# A helical minibinder against a Bacillaceae rubrerythrin domain

A phenylalanine lies on the helical face of the target, a rubrerythrin diiron-binding domain-containing protein from Bacillaceae. With a tyrosine, an isoleucine and nearby valines it forms a nonpolar patch, bordered by charged side chains and a proline-containing loop. The binder is a 67-residue minibinder. All structures and binding effects described here are computed, and none has been measured.

Target sequence: MYYYYSRNQQQAVDELIKQMKGAIDGEYSAVKCYEKLARMAPNDQERERILEIRNDEIKHFTELVKLYSGIFGRDPKPELIEECPDEYELGLEAAIIDEQNTVDKYLTIADHAANTAVKQFFTRAAKDEQNHAVWFLYLWIKNK

Starting binder: SIEEAIVEELEEQMAEIRAQIDALEAINEAAGEDLKETNIAIFELYLKKYDLGFLADQYEEIIRRRQ

Predicted complex (target, then binder):
């Protein structure tokens, strides 16, 4: 009878729940935003690139919700947390910024994660988000 | 109660959706890759499941307030 579950252990679990829920909401928002952005693309090549990025965000979403439910024993409720610009160039610019911010967020989560599957997911996802930011920057440059 | 019966039905539908998701994930596993159409279908099934879960939570709140 020598072990207590501390308030700090419960606070760490609560923090991970918030971090993973925030990531799920971000991925869901990205899927919907990039669908909208693809509809505004000026040609098929840009549209198909954006849809490939959207497909990566779908994979992130489905892996995250599975991981969340497996760890916490309950389902998340994904929420849209961002407005997506109604103009293509502004949408590309917002996407660059959002992808870059997400790289830092995901690496921070990975750095502090004790769960190996969580650490591996956010490490890999951060690399994908960096690649997406580069593609969005390229598209943004082409449309100047 | 009718509310309890509704919750049970919603949970059964969510379990059926989970089974559909599992079947689609097995297709990806057998293919050795994540197929685009399969992933889109999985995504839409998760969204449907979560909508049913949200509705079930609303009825559970009604039940809790009666007790």
């Amino acid at each position: 009878m020598y072990y207590y579950y501390s308030r700090n252990q419960q606070q760490a679990v609560d923090e991970l729940i918030k971090q993973m829920k925030g990531a799920i909401d971000g991925e869901y928002s990205a899927v919907k935003c990039y669908e909208k952005l693809a509809r505004m693309a000026p040609n098929d090549q840009e549209r198909e690139r954006i849809l490939e990025i959207r497909n990566d965000e779908i994979k992130h979403f489905t892996e995250l919700v599975k991981l969340y439910s497996g760890i916490f024993g309950r389902d998340p409720k994904p929420e849209l947390i961002e407005e997506c610009p109604d103009e293509y160039e502004l949408g590309l610019e917002a996407a660059i910024i959002d992808e870059q911010n997400t790289v830092d967020k995901y690496l921070t989560i990975a750095d502090h994660a004790a769960n190996t599957a969580v650490k591996q997911f956010f490490t890999r996802a951060a690399k994908d988000e960096q690649n997406h930011a580069v593609w969005f920057l390229y598209l943004w440059i082409k449309n100047k | 109660s009718i509310e309890e019966a509704i919750v049970e039905e919603l949970e059964e539908q969510m379990a059926e959706i989970r089974a559909q998701i599992d079947a689609l994930e097995a297709i990806n596993e057998a293919a050795g890759e994540d197929l685009k159409e399969t992933n889109i279908a999985i995504f839409e099934l998760y969204l449907k499941k979560y909508d049913l879960g949200f509705l079930a939570d609303q009825y559970e709140e009604i039940i809790r307030r009666r007790q």

The binder's second helix supplies most of the starting contacts, laying Phe43, Tyr46 and Leu47 over the patch and Lys49, Tyr50 and Phe54 along the loop. Each trial makes one or more swaps in the binder and is compared with the template, the best design so far.

## The loop-side rim and the supporting helices

Trial 1 makes M14H/K49N, and predicted binding is weaker. Binder Met14, in the first helix, has no regular contact with the target, while Lys49 forms a salt bridge with target Asp75. A neutral asparagine cannot keep that charge pairing, and histidine may disturb the binder's own packing. The variant cannot be placed reliably on the target, so the cause stays open and both swaps are dropped.

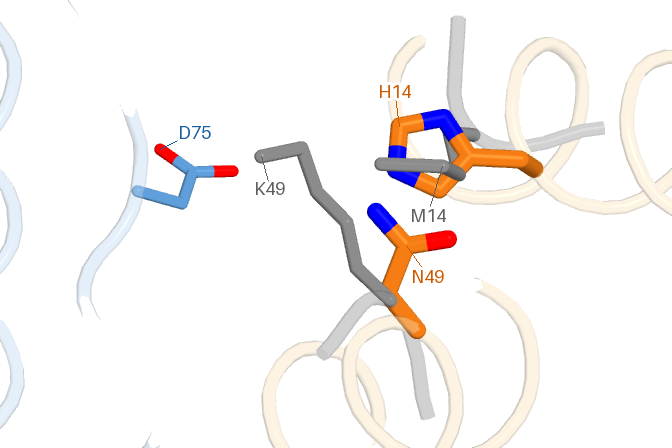
K49N and M14H with target Asp75, with old side chains in gray, new ones in orange and target residues in blue. Only one of the repeated predictions is pictured each time, with dashes for its possible hydrogen bonds; the text follows the consensus of the predictions, so the two can differ.

Trial 2 is Q58E alone, and predicted binding is greatly improved. Binder position 58 lies in the second helix, and neither glutamine nor glutamate touches the target consistently, so the contacts do not explain the gain. The added negative charge might act at a distance or steady the helix. Q58E enters the template.

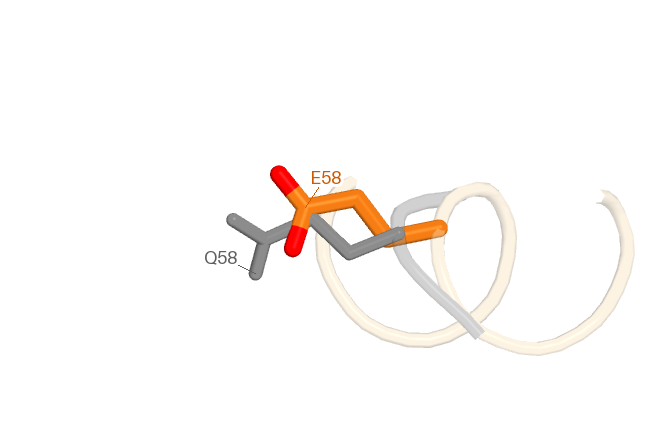
Q58E, with no target residue near enough to be drawn.

With Y50Q/F54L in trial 3, the modelled interaction gets much weaker. In the template, binder Tyr50 rests against target Val65, Asp75, Pro76 and Pro78, and Phe54 lies along target Lys77. Rings offer broad surfaces to prolines and to a lysine's hydrocarbon stem, so removing both plausibly loosens this end. No dependable binding geometry emerges to check that idea, and the template stays.

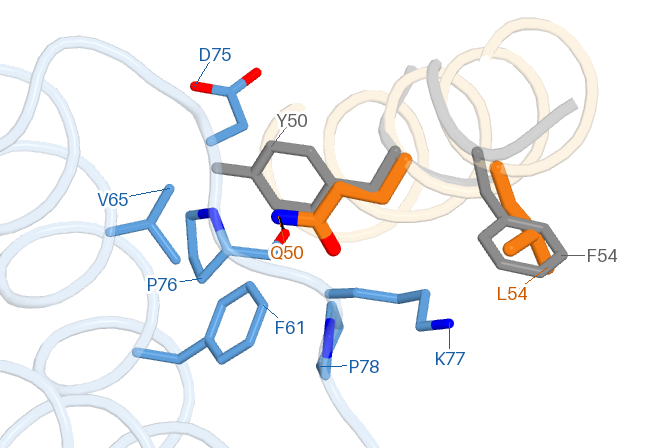
Y50Q and F54L beside target Val65 and the loop from Asp75 to Pro78.

## The nonpolar patch and its border

Trial 4, F43L/Y46F/K49H, is far inferior by the score. Binder Phe43 normally sits among target Tyr28, Val31, Ile58 and Phe61, with Tyr46 against target Thr62 and Val65. The swaps shrink the central side chain, remove a hydroxyl and give up the lysine paired with target Asp75. Leucine may underfill the patch, but the variant's position is uncertain and no single swap can be blamed. None is kept.

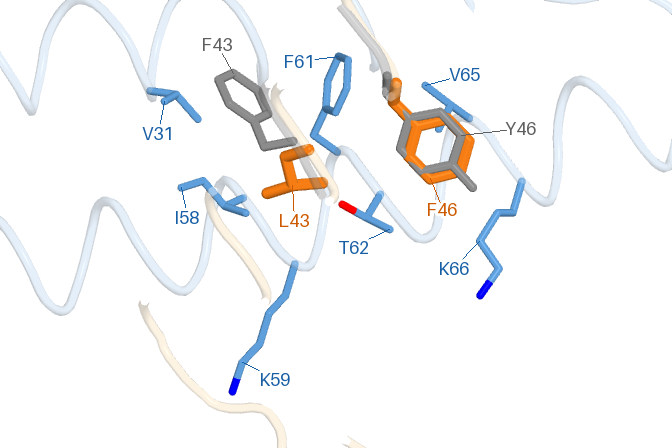
F43L and Y46F laid onto the earlier design's pose, near target Val31, Ile58, Phe61, Thr62 and Val65.

In trial 5, K49D/F54Y is expected to hurt badly. Binder Asp49 puts a negative charge where lysine pairs with target Asp75, while Tyr54 adds a hydroxyl to the ring beside target Lys77. Repulsion between the aspartates is a reasonable guess, though the model settles on no trustworthy arrangement. The pair is discarded.

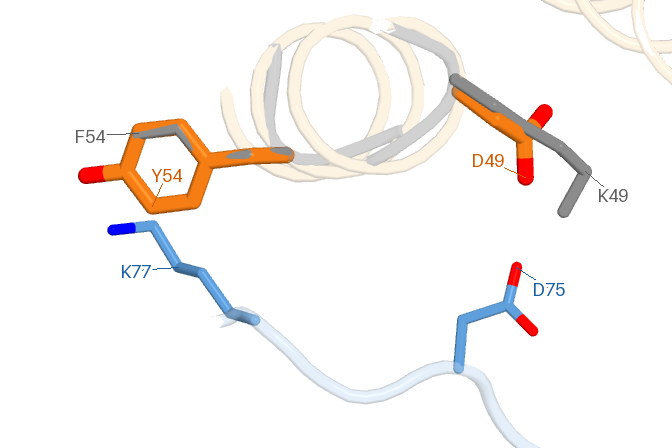
F54Y and K49D laid onto the earlier design's pose, with target Asp75 and Lys77.

Trial 6 tests Y46I, and predicted binding is much weaker. Binder Ile46 still meets target Thr62 and Val65 and also reaches Phe61, but the binder's Tyr50 loses its contact with target Val65. Touching the same residues is evidently not enough. A short, branched side chain probably fills this space less well than a flat ring and may shift the neighbouring packing. Tyr46 stays.

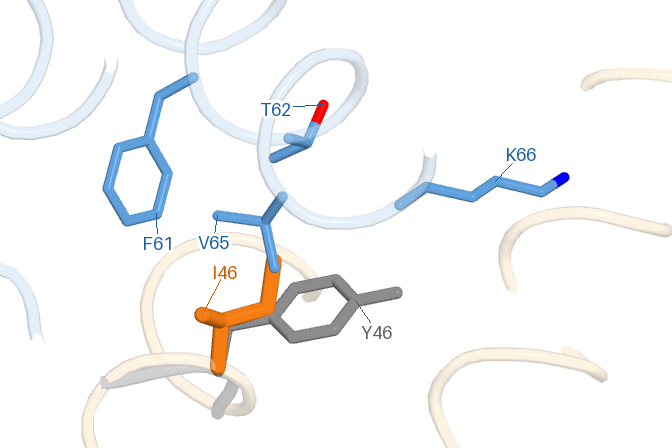
Y46I against target Phe61, Thr62, Val65 and Lys66.

## The acidic end of the site

For R18Q/K36R, trial 7, predicted binding is stronger. Binder position 18 stays clear of the target with either residue. Lys36, early in the second helix, pairs with target Glu52 and leans on Asn55; arginine keeps both, adds a salt bridge to Glu48 and lies against Leu51. Its broad guanidinium group suits neighbouring carboxylates.

Target Asn55 also gains hydrogen bonds from binder Asn39 and the backbone of binder Asp34, and binder Phe43 reaches target Lys32. The visible changes centre on Arg36, but R18Q may contribute too. Both are carried forward.

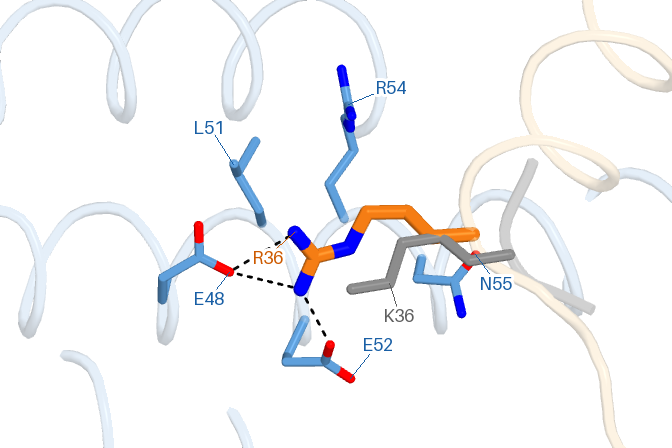
K36R among target Glu48, Leu51, Glu52 and Asn55.

Trial 8 follows with R36M, and predicted binding is essentially unchanged. Binder Met36 lies against target Glu52 and Asn55, without the salt bridges or the Leu51 contact, and the backbone bond from binder Asp34 to target Asn55 disappears. Exposed salt bridges compete with water, so a long neutral side chain may do about as much through packing. The template keeps Arg36.

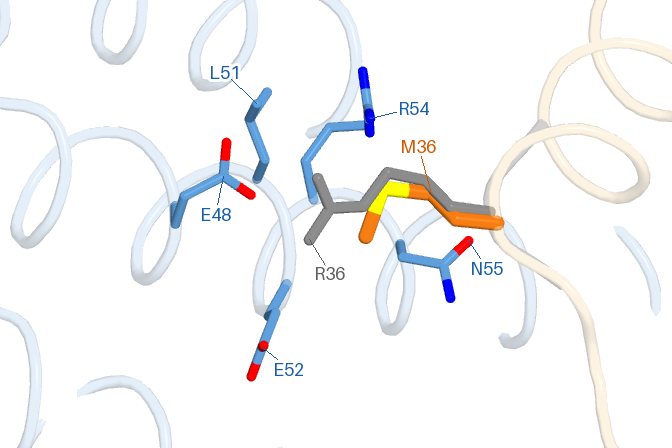
R36M beside target Glu48, Leu51, Glu52 and Asn55.

## Along the flanks of the second helix

Predicted binding is reduced in trial 9, by I40T/Y50Q. Binder Thr40 trades isoleucine's packing against target Arg54 for a hydrogen bond. Gln50 keeps target Asp75 and Pro78 but lets go of Val65 and Pro76, and binder Lys49 loses its salt bridge. Added contacts from binder Arg36 to target Glu48 and Glu52, and from binder Tyr46 to target Lys66, do not compensate. Both swaps replace nonpolar surface with polar groups, a possible reason for the loss, and neither is retained.

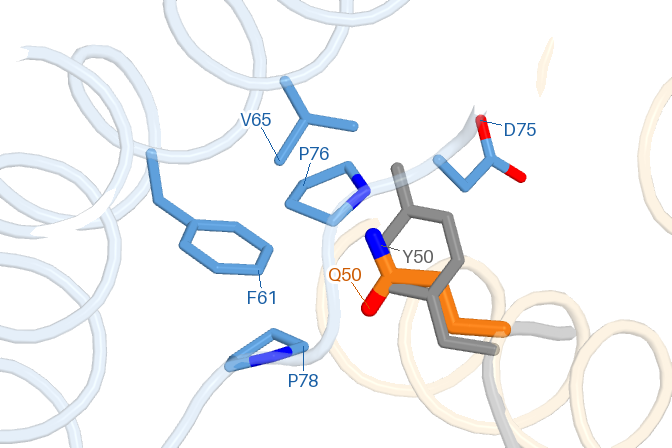
Y50Q near target Val65, Asp75, Pro76 and Pro78.

Trial 10 combines I42S/L47Y/F54W, and the modelled interaction gets far weaker. Binder Ser42 gives up a glancing contact with target Thr62. Tyr47 keeps target Tyr28 and adds Lys32, while Trp54 extends from target Lys77 to Glu79 and hydrogen-bonds to the Pro78 backbone.

Further along, however, the hydrogen bonds to target Asn55 vanish, binder Arg36 leaves target Leu51, and binder Asp34 approaches the like charge of target Glu63. The bulkier rings may win local contacts by displacing the binder as a whole. The template stands.

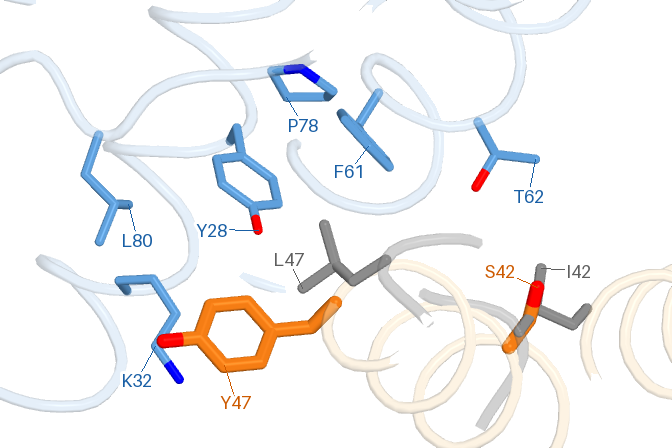
L47Y and I42S with target Tyr28, Lys32, Phe61 and Thr62.

E25N/R36D/Y50W, in trial 11, sharply reduces predicted binding. Asn25, in the binder's first helix, loses the salt bridge to target Lys66. Binder Asp36 hydrogen-bonds to target Asn55 but brings negative charge to the region of Glu48 and Glu52. Trp50 reaches target Phe61 and keeps Val65 and Pro78, while leaving Asp75 and Pro76.

Binder Asp34 and Asn39 again lose their bonds to target Asn55, Asp34 nears target Glu63, and binder Ile40 parts from target Arg54. Any of the three swaps could be costly, and all are dropped.

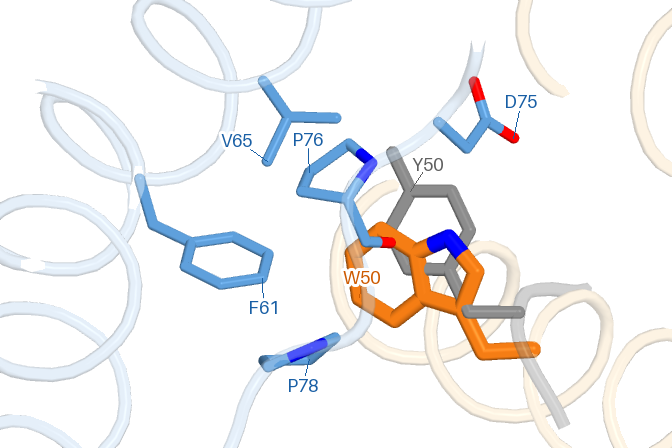
Y50W beside target Phe61, Val65 and Pro78.

## Around target Asp75 and Lys77

Trial 12 takes F54Y by itself, and predicted binding stays about level. Either binder ring lies against target Lys77, and the hydroxyl finds no steady partner. This points to K49D as the likelier source of the loss in trial 5. The template is unchanged.

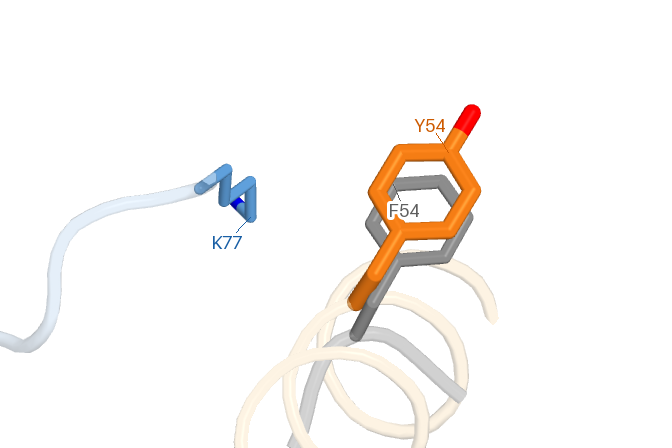
F54Y next to target Lys77.

G53S, trial 13, is expected neither to help nor to hurt. Binder Gly53 makes no lasting contact, whereas serine hydrogen-bonds to target Asp75. The salt bridge from binder Lys49 to that aspartate is lost, so one polar partner seems simply to replace another. The swap is not adopted here.

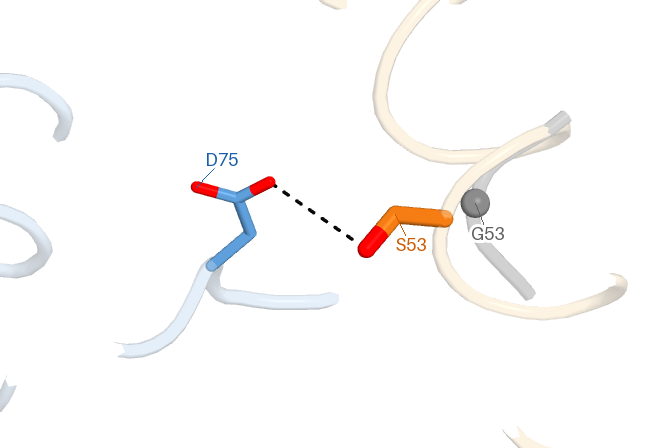
G53S beside target Asp75.

In trial 14, Y46W/Y50I is about equal to the template by the score. Binder Tyr46 touches target Val65 in this template, and tryptophan adds Lys66. Ile50 holds target Asp75 and Pro78 but releases Val65 and Pro76. Binder Leu47 gains target Phe61, binder Phe54 gains target Pro76, and the Lys49 salt bridge goes. The packing appears to be redistributed with little net effect, and the template remains.

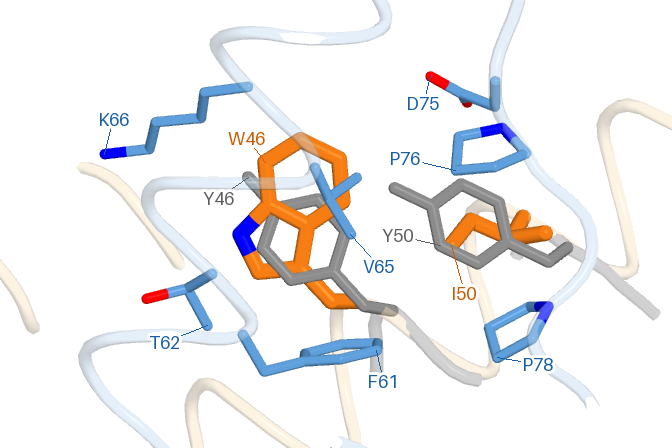
Y50I and Y46W with target Val65, Lys66, Asp75, Pro76 and Pro78.

Trial 15 makes E33Y/R36M/F54Y, with little change in predicted binding. Position 33, in the binder's loop, stays off the target. Binder Met36 again exchanges salt bridges for packing on target Glu52 and Asn55, and Tyr54 only grazes target Lys77. Binder Asp34 loses its backbone bond to target Asn55, and binder Phe43 leaves target Lys32. The result agrees with the separate trials of R36M and F54Y, and nothing is carried forward.

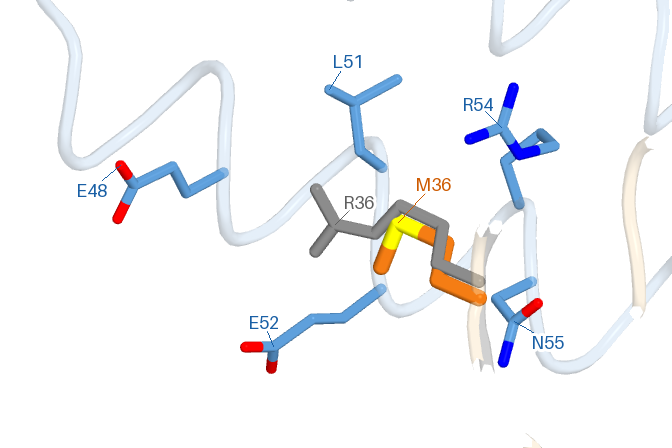
R36M with target Glu48, Glu52 and Asn55.

With Y50I/G53S/F54Y in trial 16, predicted binding is improved. Binder Ile50 sits against target Asp75 and Pro78, giving up Val65 and Pro76, and Ser53 just brushes Asp75. Tyr54 keeps target Lys77 and now hydrogen-bonds to the Asp75 backbone. Binder Ile42, Tyr46 and Leu47 gain packing against target Thr62, Lys66 and Phe61 respectively, while the Lys49 salt bridge is lost.

Neither G53S nor F54Y helps alone, and Y50I is never tested alone. The smaller residue at 50 may let Tyr54 reach the loop backbone and the helix settle closer. All three swaps enter the template.

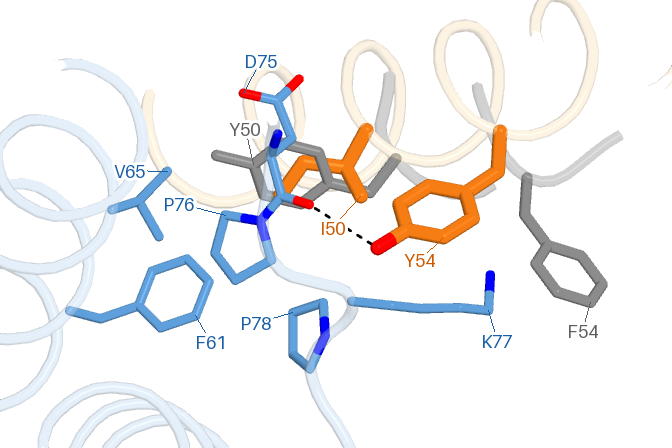
Y50I and F54Y along target Asp75, Pro76, Lys77 and Pro78.

## The whole interface

The best design is that of trial 16, carrying R18Q/K36R/Y50I/G53S/F54Y/Q58E. Its modelled interface is confident, and its predicted binding is far stronger than at the start.

Final binder: SIEEAIVEELEEQMAEIQAQIDALEAINEAAGEDLRETNIAIFELYLKKIDLSYLADEYEEIIRRRQ

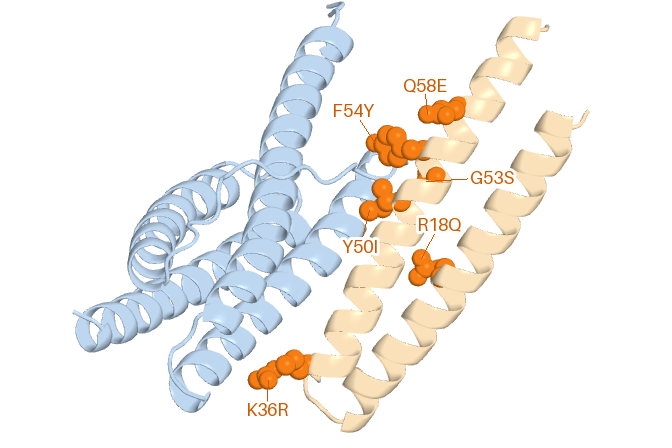
The final complex, with the target in pale blue, the binder in pale orange and side chains that differ from the start as orange spheres.

The predictions favor a helix that covers the target's nonpolar patch, with binder Phe43 among target Tyr28, Val31, Ile58 and Phe61, and binder Leu47 against target Tyr28 and Phe61. Binder position 46 appears to need a large ring over target Thr62, Val65 and Lys66. Along the target's loop they favor binder Ile50, Ser53 and Tyr54 together, with binder Asp51 pairing with target Lys77.

At the acidic end, binder position 36 suits a long side chain, either arginine or methionine, and binder Asp34 and Asn39 hydrogen-bond to target Asn55. Binder Glu25 pairs with target Lys66. Binder Glu58 is strongly favored despite making no steady contact, whereas the salt bridge from binder Lys49 is dispensable.

The clearest thing to avoid is isoleucine at binder position 46. On weaker evidence from combined swaps, the predictions also disfavor aspartate at 36 or 49 near the target's acids, glutamine at 50, a smaller residue at 43, and added bulk that comes with loss of the hydrogen bonds to target Asn55.